Biochemist: The target is a DUF1805 domain-containing protein from Archaea: MVFIEQIKLKGGIALGLKFEMQHASLIVVKAERGFVMCGYLDISTAEKLGDVAVRVSGVNTFEDVLTAEVKSITPQAKELGITLGMRAKDALELMF
The starting binder is an antibody Fv: VH: QVQLVQSGAEVKKPGSSVKVSCKASGYSISRFELHWVRQAPGQGLEWIGYIFLRLDTIEYNQKFKDKATITADESTNTAYMELSSLRSEDTAVYYCARNDGYGLYWGQGTLVTVSS VL: DIQMTQSPSTLSASVGDRVTITCSASSSLDYIHWYQQKPGKAPKLLIYTTSNLASGVPARFSGSGSGTEFTLTISSLQPDDFATYYCHQYSAGIMTFGQGTKVEVK

Backbone model:
């Protein structure tokens, strides 16, 4: 099953994409200037592309993503004040 | 280039208060988490709390919630921590520190001595 | 809140020794950080996310571990390495440090 949702945040509207895989979901939340990726995706690739990106793990719903803690960040995300251990919701707010 | 410069050492009497400043240069203090950490003589590091102006967030260690007040003034690029009802066990070096994404970048520290 | 416990509290060693410091967390963590502090100085970031060396940190430093058990290793102790070392975690807006391990001259 595929789910697409608008997620209203303080700084703007993010777009959520969820695709149910076998044992977990592929899940991404994209803001204006960057995105949050789940554990299925590779932060090193985002870094090489120059993306503003953060990665979380153990998430299955959009609410799980918003409350999850940032486990890795790209240099471009770091430049926006995004930190390891930050709530992904807060990281998304810095991406507007 | 990025620098945190703290106010000078303070000697205070029990029951009084103290306000320590932390002036940032090389970046806007509003754009990163700014933490406060203390170290009593011969002891380890103890986290007090942080402010992040851009996210309108202030968080405290529960131990310090009624002791410390963290503020910042973006126009002077300076953060502050005020300690109230000082006791001798509040004698410590107080550090401000910027979280640059991977870890903390520290100021030089401010010694606060509480004695009669 | 997560407690971080270091072992040993103090370690006597000689230049050239292999030094290992452990950090135990009260709950499982995905990673931790390590700081080095010399007397009269502010702490300095040594290792982030368990195993990544901070800029300018010599290759003789390494970190490993997962879950509740983490280690910092100095492969061949140098004179500049006599210091106090702290493990550290930052999770859910809460920051905790281990009590510290002082590495001193034997």
């Amino acid at each position: 099953m595929v789910f697409i949702e608008q997620i209203k945040l303080k700084g703007g509207i993010a777009l959520g994409l969820k695709f149910e895989m076998q044992h977990a979901s592929l899940i991404v939340v994209k803001a204006e200037r960057g995105f949050v990726m789940c554990g299925y995706l590779d932060i090193s690739t985002a870094e090489k592309l120059g993306d503003v990106a953060v990665r979380v793990s153990g998430v299955n719903t959009f609410e799980d993503v918003l409350t999850a803690e940032v486990k890795s960040i790209t240099p471009q995300a770091k430049e926006l004040g995004i930190t390891l251990g930050m709530r992904a919701k807060d990281a998304l707010e810095l991406m507007f | 280039q990025v620098q945190l410069v703290q106010s000078g050492a303070e000697v205070k009497k029990p029951g009084s208060s103290v306000k320590v400043s932390c002036k940032a240069s090389g970046y806007s203090i509003s754009r990163f988490e700014l933490h406060w950490v203390r170290q009593a003589p011969g002891q380890g590091l103890e986290w007090i709390g942080y402010i992040f102006l851009r996210l309108d967030t202030i968080e405290y260690n529960q131990k310090f919630k009624d002791k410390a007040t963290i503020t910042a003034d973006e126009s002077t690029n300076t953060a502050y921590m005020e300690l109230s009802s000082l006791r001798s066990e509040d004698t410590a070096v107080y550090y401000c520190a910027r979280n640059d994404g991977y870890g903390l970048y520290w100021g030089q520290g401010t010694l606060v001595t509480v004695s009669s | 809140d997560i407690q971080m416990t270091q072992s040993p509290s103090t370690l006597s060693a000689s230049v050239g020794d292999r030094v290992t410091i452990t950090c135990s967390a009260s709950s499982s963590l995905d990673y931790i950080h390590w700081y080095q502090q010399k007397p009269g100085k502010a702490p300095k970031l040594l290792i982030y996310t368990t195993s990544n060396l901070a800029s300018g940190v010599p290759a003789r430093f390494s970190g490993s571990g997962s879950g509740t058990e983490f280690t910092l290793t100095i492969s061949s102790l140098q004179p500049d390495d006599f210091a106090t070392y702290y493990c550290h975690q930052y999770s859910a807006g809460i920051m905790t440090f281990g009590q510290g391990t002082k590495v001193e001259v034997k």
Where do they meet?

Structural biologist: Target Gly81, Thr83, Leu84 and Gly85 lie in a loop central to the site. Strand residues Glu69 and Lys71 face the light chain, while helical Lys78, Asp90 and Leu94 face the heavy chain. Antibody residues carry H: or L: and are numbered sequentially along each chain; unprefixed residues are the target's. All structures and outcomes here are computed, not measured.

Biochemist: The first mutant changes H:Glu33 to Thr and H:Leu55 to Met. The glutamate hydrogen-bonds to Thr83, and the leucine rests against Asp90 and Leu94. What happens?

Structural biologist: Predicted affinity falls sharply, and no reliable pose emerges. This pair alone cannot tell us which substitution is responsible.

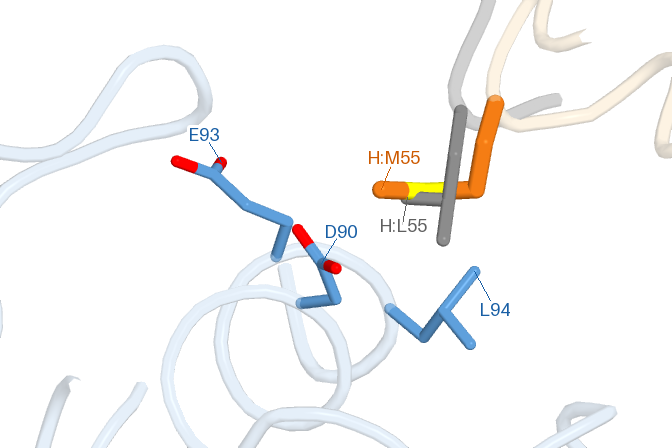
H:Leu55 to Met near Asp90, Glu93 and Leu94, with the old side chain gray, the new one orange and target residues blue. Here and below, any dashes link polar atoms that lie close in one sampled model; a bond that most other predictions lack is treated as absent in the text.

Biochemist: What about H:Gly101 to Leu with L:Ala92 to Glu? Their backbones hydrogen-bond to Leu84 and Glu69, respectively.

Structural biologist: This is a much poorer predicted binder, with no dependable placement. Leucine may crowd the close backbone pairing, or glutamate may repel Glu69.

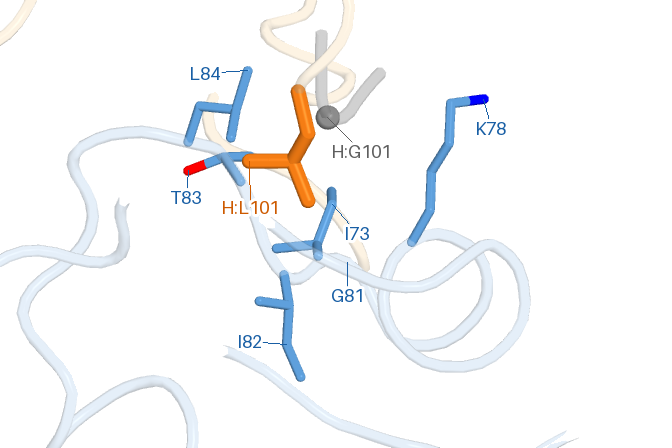
H:Gly101 to Leu, laid onto the earlier pose, near Lys78, Thr83 and Leu84.

Biochemist: And L:Ala92 to Gly alone, at that backbone bond to Glu69?

Structural biologist: It is predicted to be neutral. The bond survives, so the methyl group seems dispensable. The starting design remains the current lead.

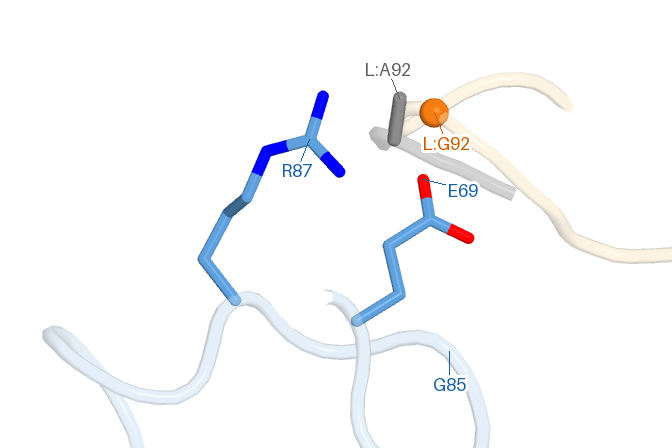
L:Ala92 to Gly near Glu69, Gly85 and Arg87.

Biochemist: Suppose we pair H:Leu55 to Asp, against Asp90 and Leu94, with L:Ala92 to Leu, beside Glu69?

Structural biologist: Predicted binding is greatly reduced, and the pose is uncertain. Aspartate would replace hydrophobic packing with a charge near Asp90, a plausible cost, though either substitution could contribute.

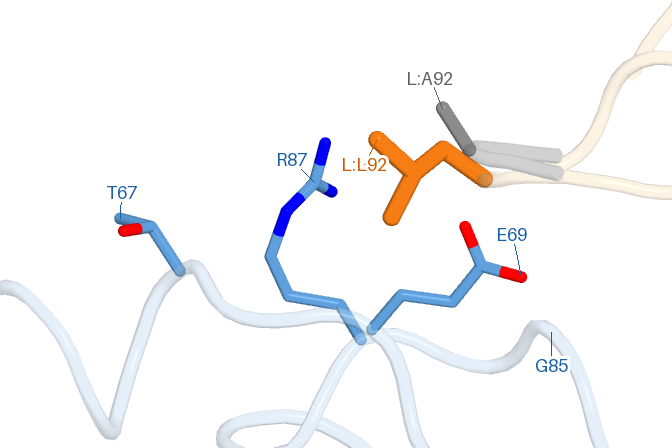
L:Ala92 to Leu near Thr67, Glu69, Gly85 and Arg87.

Biochemist: In CDR-H3, H:Asp100 forms a salt bridge and backbone hydrogen bond with Lys78, while H:Tyr102 lies against Ile73, Lys78 and Leu84. How do H:Asp100 to Asn and H:Tyr102 to Lys fare together?

Structural biologist: We expect a far weaker binder, and its position is unresolved. Removing a negative charge and adding a positive one near Lys78, while losing the ring, probably suits this patch poorly.

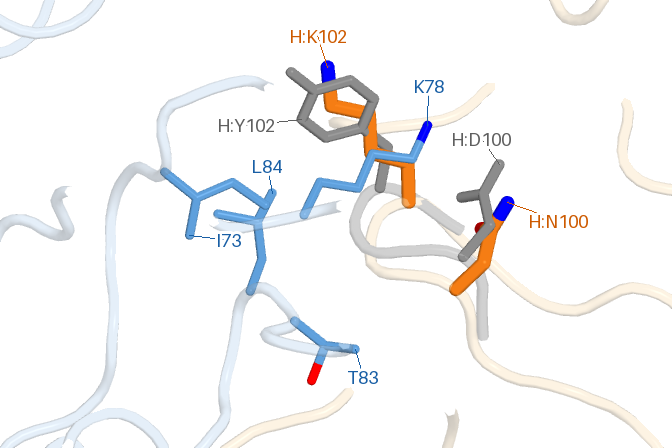
H:Tyr102 to Lys and H:Asp100 to Asn near Ile73, Lys78 and Leu84.

Biochemist: L:Asp30 touches Lys71 and forms a salt bridge with it. What does L:Asp30 to Glu do?

Structural biologist: Predicted binding is essentially unchanged. Glutamate still touches Lys71 without the bridge, suggesting that this particular ion pair matters little.

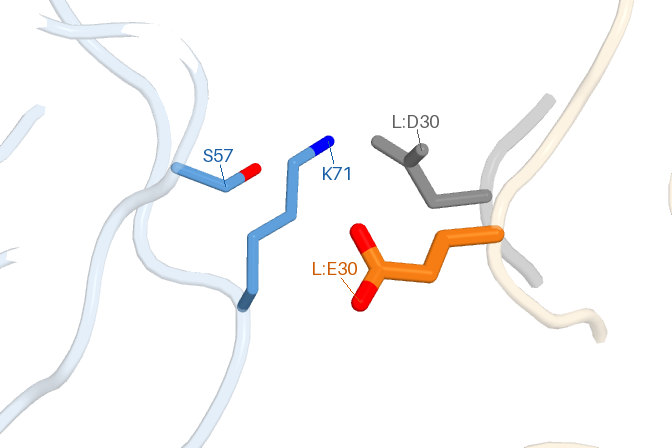
L:Asp30 to Glu near Ser57 and Lys71.

Biochemist: What about H:Glu33 to Thr by itself, at the hydrogen bond to Thr83?

Structural biologist: It is predicted to be deleterious, though less so than when paired with H:Met55. Threonine only grazes Thr83 and may be too short. H:Arg54 gains a bond to the Leu80 backbone, but L:Tyr31 loses one to Gly85.

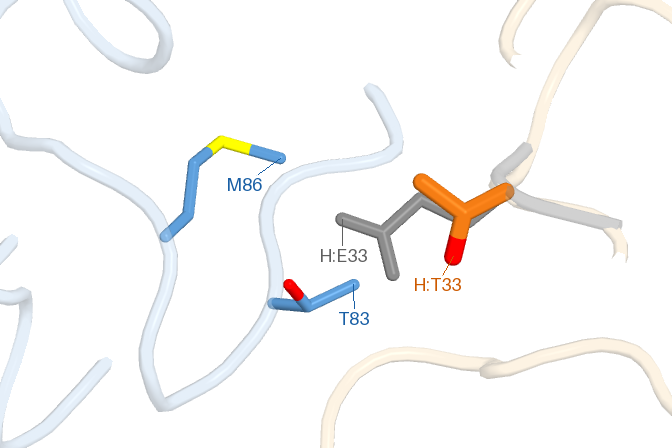
H:Glu33 to Thr near Thr83 and Met86.

Biochemist: Take H:Asp56 to Asn with H:Tyr102 to Pro. The aspartate has no consistent contact; the tyrosine covers Ile73, Lys78 and Leu84.

Structural biologist: Predicted affinity drops steeply, with no convincing pose. I suspect proline, which removes the aromatic surface and constrains the loop, but it is not tested alone.

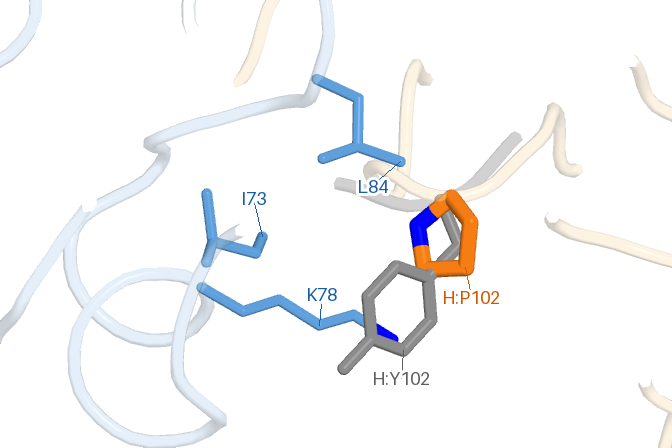
H:Tyr102 to Pro near Ile73, Lys78 and Leu84.

Biochemist: H:Phe32 sits on Gly81, and H:Leu55 on Asp90 and Leu94. What of H:Phe32 to Asp plus H:Leu55 to Asn?

Structural biologist: That makes a much poorer predicted binder, which cannot be placed reliably. Both hydrophobic side chains become small and polar, so lost packing is a likely cause. The starting design is still the current lead.

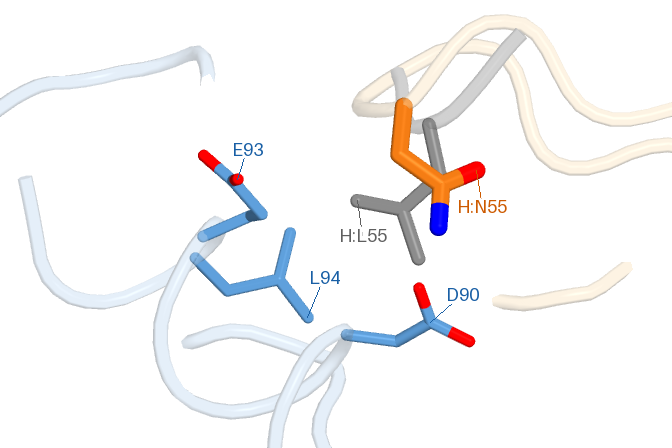
H:Leu55 to Asn near Asp90, Glu93 and Leu94.

Biochemist: How about H:Arg31 to Thr with H:Glu33 to Gln? The arginine brushes Leu80 and Gly81, and the glutamate bonds to Thr83.

Structural biologist: Predicted affinity rises, and this mutant becomes the current lead. Threonine lightly touches Glu79, Leu80 and Gly81; glutamine skims Thr83 and Met86 without the hydrogen bond. L:Tyr90 now packs against Gly85, and H:Arg54 bonds to the Leu80 backbone and avoids the like charge of Arg33. The interface may settle better overall, but neither substitution can take sole credit.

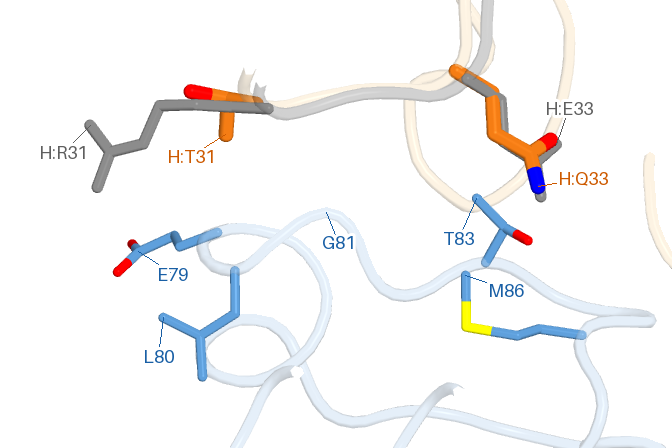
H:Arg31 to Thr and H:Glu33 to Gln near Leu80, Gly81, Thr83 and Met86.

Biochemist: On that background, what does L:Ala92 to Leu do? Alanine offers its backbone bond to Glu69.

Structural biologist: Predicted binding is improved, so it joins the current lead. Leucine lies against Glu69 and Arg87, probably using their aliphatic stems, and its backbone bonds to that of Gly85. H:Phe52 also reaches Gly81, and H:Leu55 reaches Glu93. This points to H:Asp55 as the problem in the earlier pair, although the background differs.

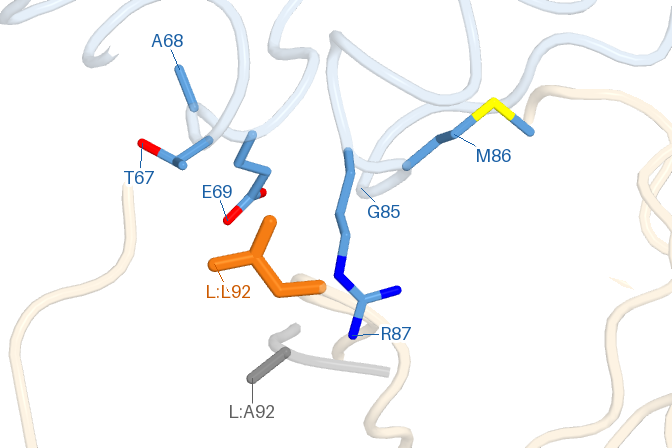
L:Ala92 to Leu near Glu69, Gly85 and Arg87.

Biochemist: H:Arg54 contacts Leu94, bonds to the backbones of Leu80 and Leu94, and is again close to Arg33. And H:Arg54 to Lys?

Structural biologist: Predicted affinity holds steady, so arginine stays. Lysine keeps the Leu94 packing but loses both bonds and the proximity to Arg33, effects that may cancel. H:Phe52 loses Gly81.

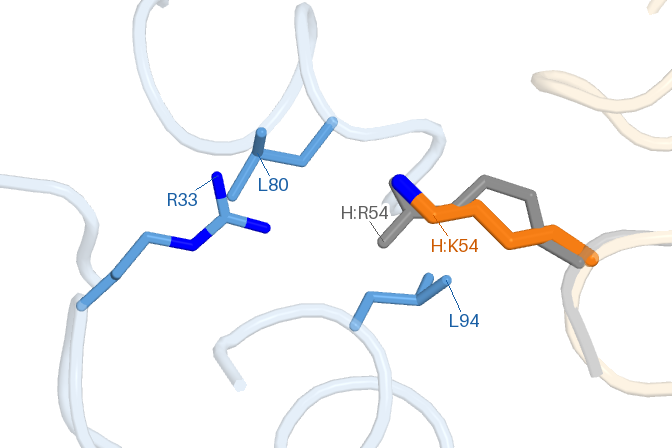
H:Arg54 to Lys near Arg33, Leu80 and Leu94.

Biochemist: H:Gln33 makes only glancing contact with Thr83 and Met86. What about H:Gln33 to Arg?

Structural biologist: Expect a far weaker binder, despite a new salt bridge to Asp90. H:Asp100 touches Lys78 but loses its backbone bond there, H:Phe52 leaves Gly81, and L:Tyr90 leaves Gly85. The bulky arginine may disturb the surrounding fit.

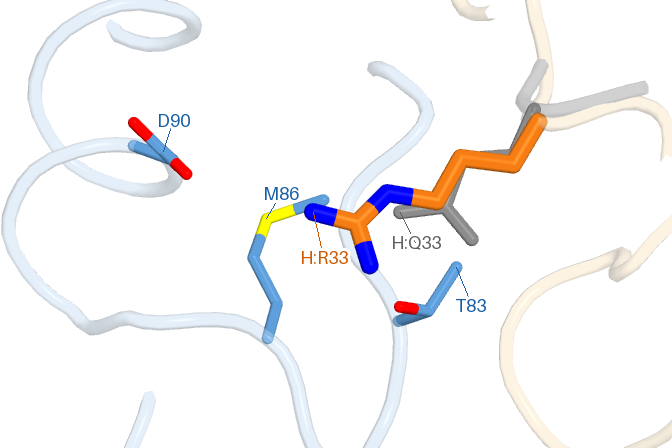
H:Gln33 to Arg near Thr83, Met86 and Asp90.

Biochemist: And H:Phe32 to Tyr, where the ring lies on Gly81?

Structural biologist: The substitution is predicted to be neutral and is not kept. Tyrosine retains Gly81 and hydrogen-bonds to the Lys78 backbone, perhaps offset by H:Phe52 losing Gly81 and H:Leu55 losing Glu93.

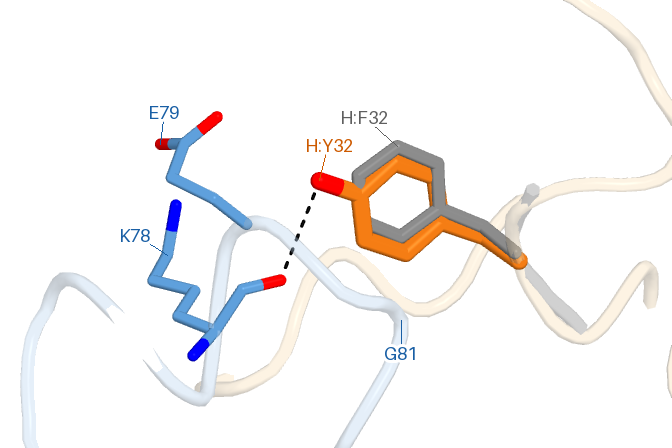
H:Phe32 to Tyr near Lys78, Glu79 and Gly81.

Biochemist: Consider H:Ser28 to Asn with H:Phe52 to Leu. The serine has no persistent contact, while the phenylalanine touches Gly81 and Leu94.

Structural biologist: This is a better predicted binder and becomes the current lead. Asparagine has no persistent contact either, and leucine keeps only Leu94. H:Arg54 gains a bond to the Phe96 backbone, L:Tyr31 gains one to the Lys71 backbone, and L:Tyr90 reaches Leu84, while H:Asp100 loses its backbone bond to Lys78. The smaller leucine may let its neighbors settle, though the two substitutions are not separated.

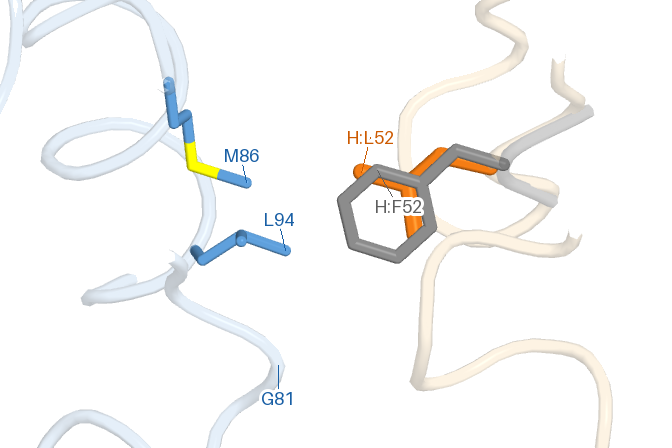
H:Phe52 to Leu near Gly81, Met86 and Leu94.

Biochemist: H:Asp56 now just grazes Lys10. What follows from H:Asp56 to Gly?

Structural biologist: Predicted binding stays about the same, and the current lead stands. That contact disappears, as does the one between L:Tyr90 and Leu84, so both seem minor.

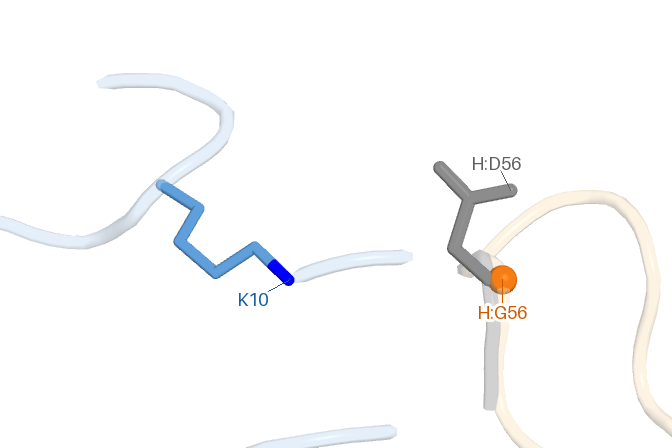
H:Asp56 to Gly near Lys10.

Biochemist: H:Tyr50 lightly touches Arg87 and Asp90. What about H:Tyr50 to Pro?

Structural biologist: It is predicted to be strongly deleterious. Proline makes no stable contact, and L:Tyr90 loses Leu84; L:Tyr31 touches Leu84 but loses its Lys71 backbone bond. These small shifts hardly explain the drop. Proline may distort the strand leading into CDR-H2.

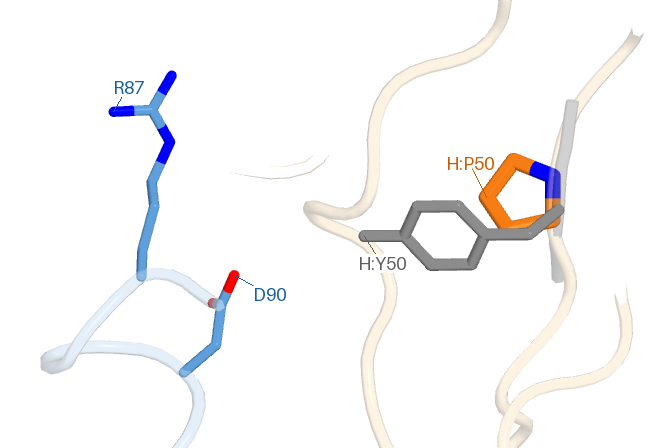
H:Tyr50 to Pro near Arg87 and Asp90.

Biochemist: Which design comes out best?

Structural biologist: The one carrying H:Asn28, H:Thr31, H:Gln33, H:Leu52 and L:Leu92. It is a far better predicted binder than the start, with a confidently modelled interface. Its sequence is: VH: QVQLVQSGAEVKKPGSSVKVSCKASGYNISTFQLHWVRQAPGQGLEWIGYILLRLDTIEYNQKFKDKATITADESTNTAYMELSSLRSEDTAVYYCARNDGYGLYWGQGTLVTVSS VL: DIQMTQSPSTLSASVGDRVTITCSASSSLDYIHWYQQKPGKAPKLLIYTTSNLASGVPARFSGSGSGTEFTLTISSLQPDDFATYYCHQYSLGIMTFGQGTKVEVK

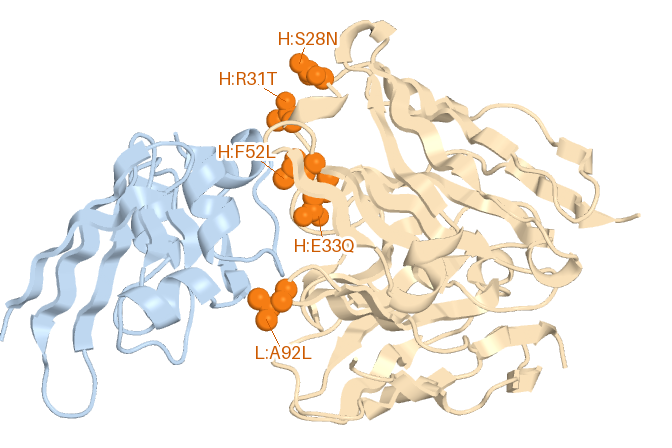
The whole final complex, with the target pale blue, the binder pale orange and side chains that differ from the start as orange spheres.

Biochemist: So what does this target want from a binder?

Structural biologist: The predictions favor backbone pairing with its central loop, H:Gly101 to Leu84 and L:Leu92 to Gly85, surrounded by hydrophobic packing. That means leucine at L:92 against Glu69 and Arg87, leucines at H:52 and H:55 against Leu94, an aromatic ring at H:32 over Gly81, and H:Tyr102 across Ile73, Lys78 and Leu84. H:54 accepts arginine or lysine against Leu94.

Acidic partners complete the best model: H:Asp100 for Lys78, H:Glu59 for Arg87 and L:Asp30 for Lys71, where glutamate also serves. L:Tyr31 and L:Ser91 hydrogen-bond to the strand bearing Lys71 and Glu69.

At H:33, the predictions favor a mid-length polar side chain, glutamine or glutamate, over threonine or arginine, and they argue against proline at H:50. Replacing H:Leu55, H:Gly101 or H:Tyr102 also looks risky, though that evidence comes only from paired substitutions. An added salt bridge or hydrogen bond does not ensure higher predicted affinity when neighboring contacts are lost.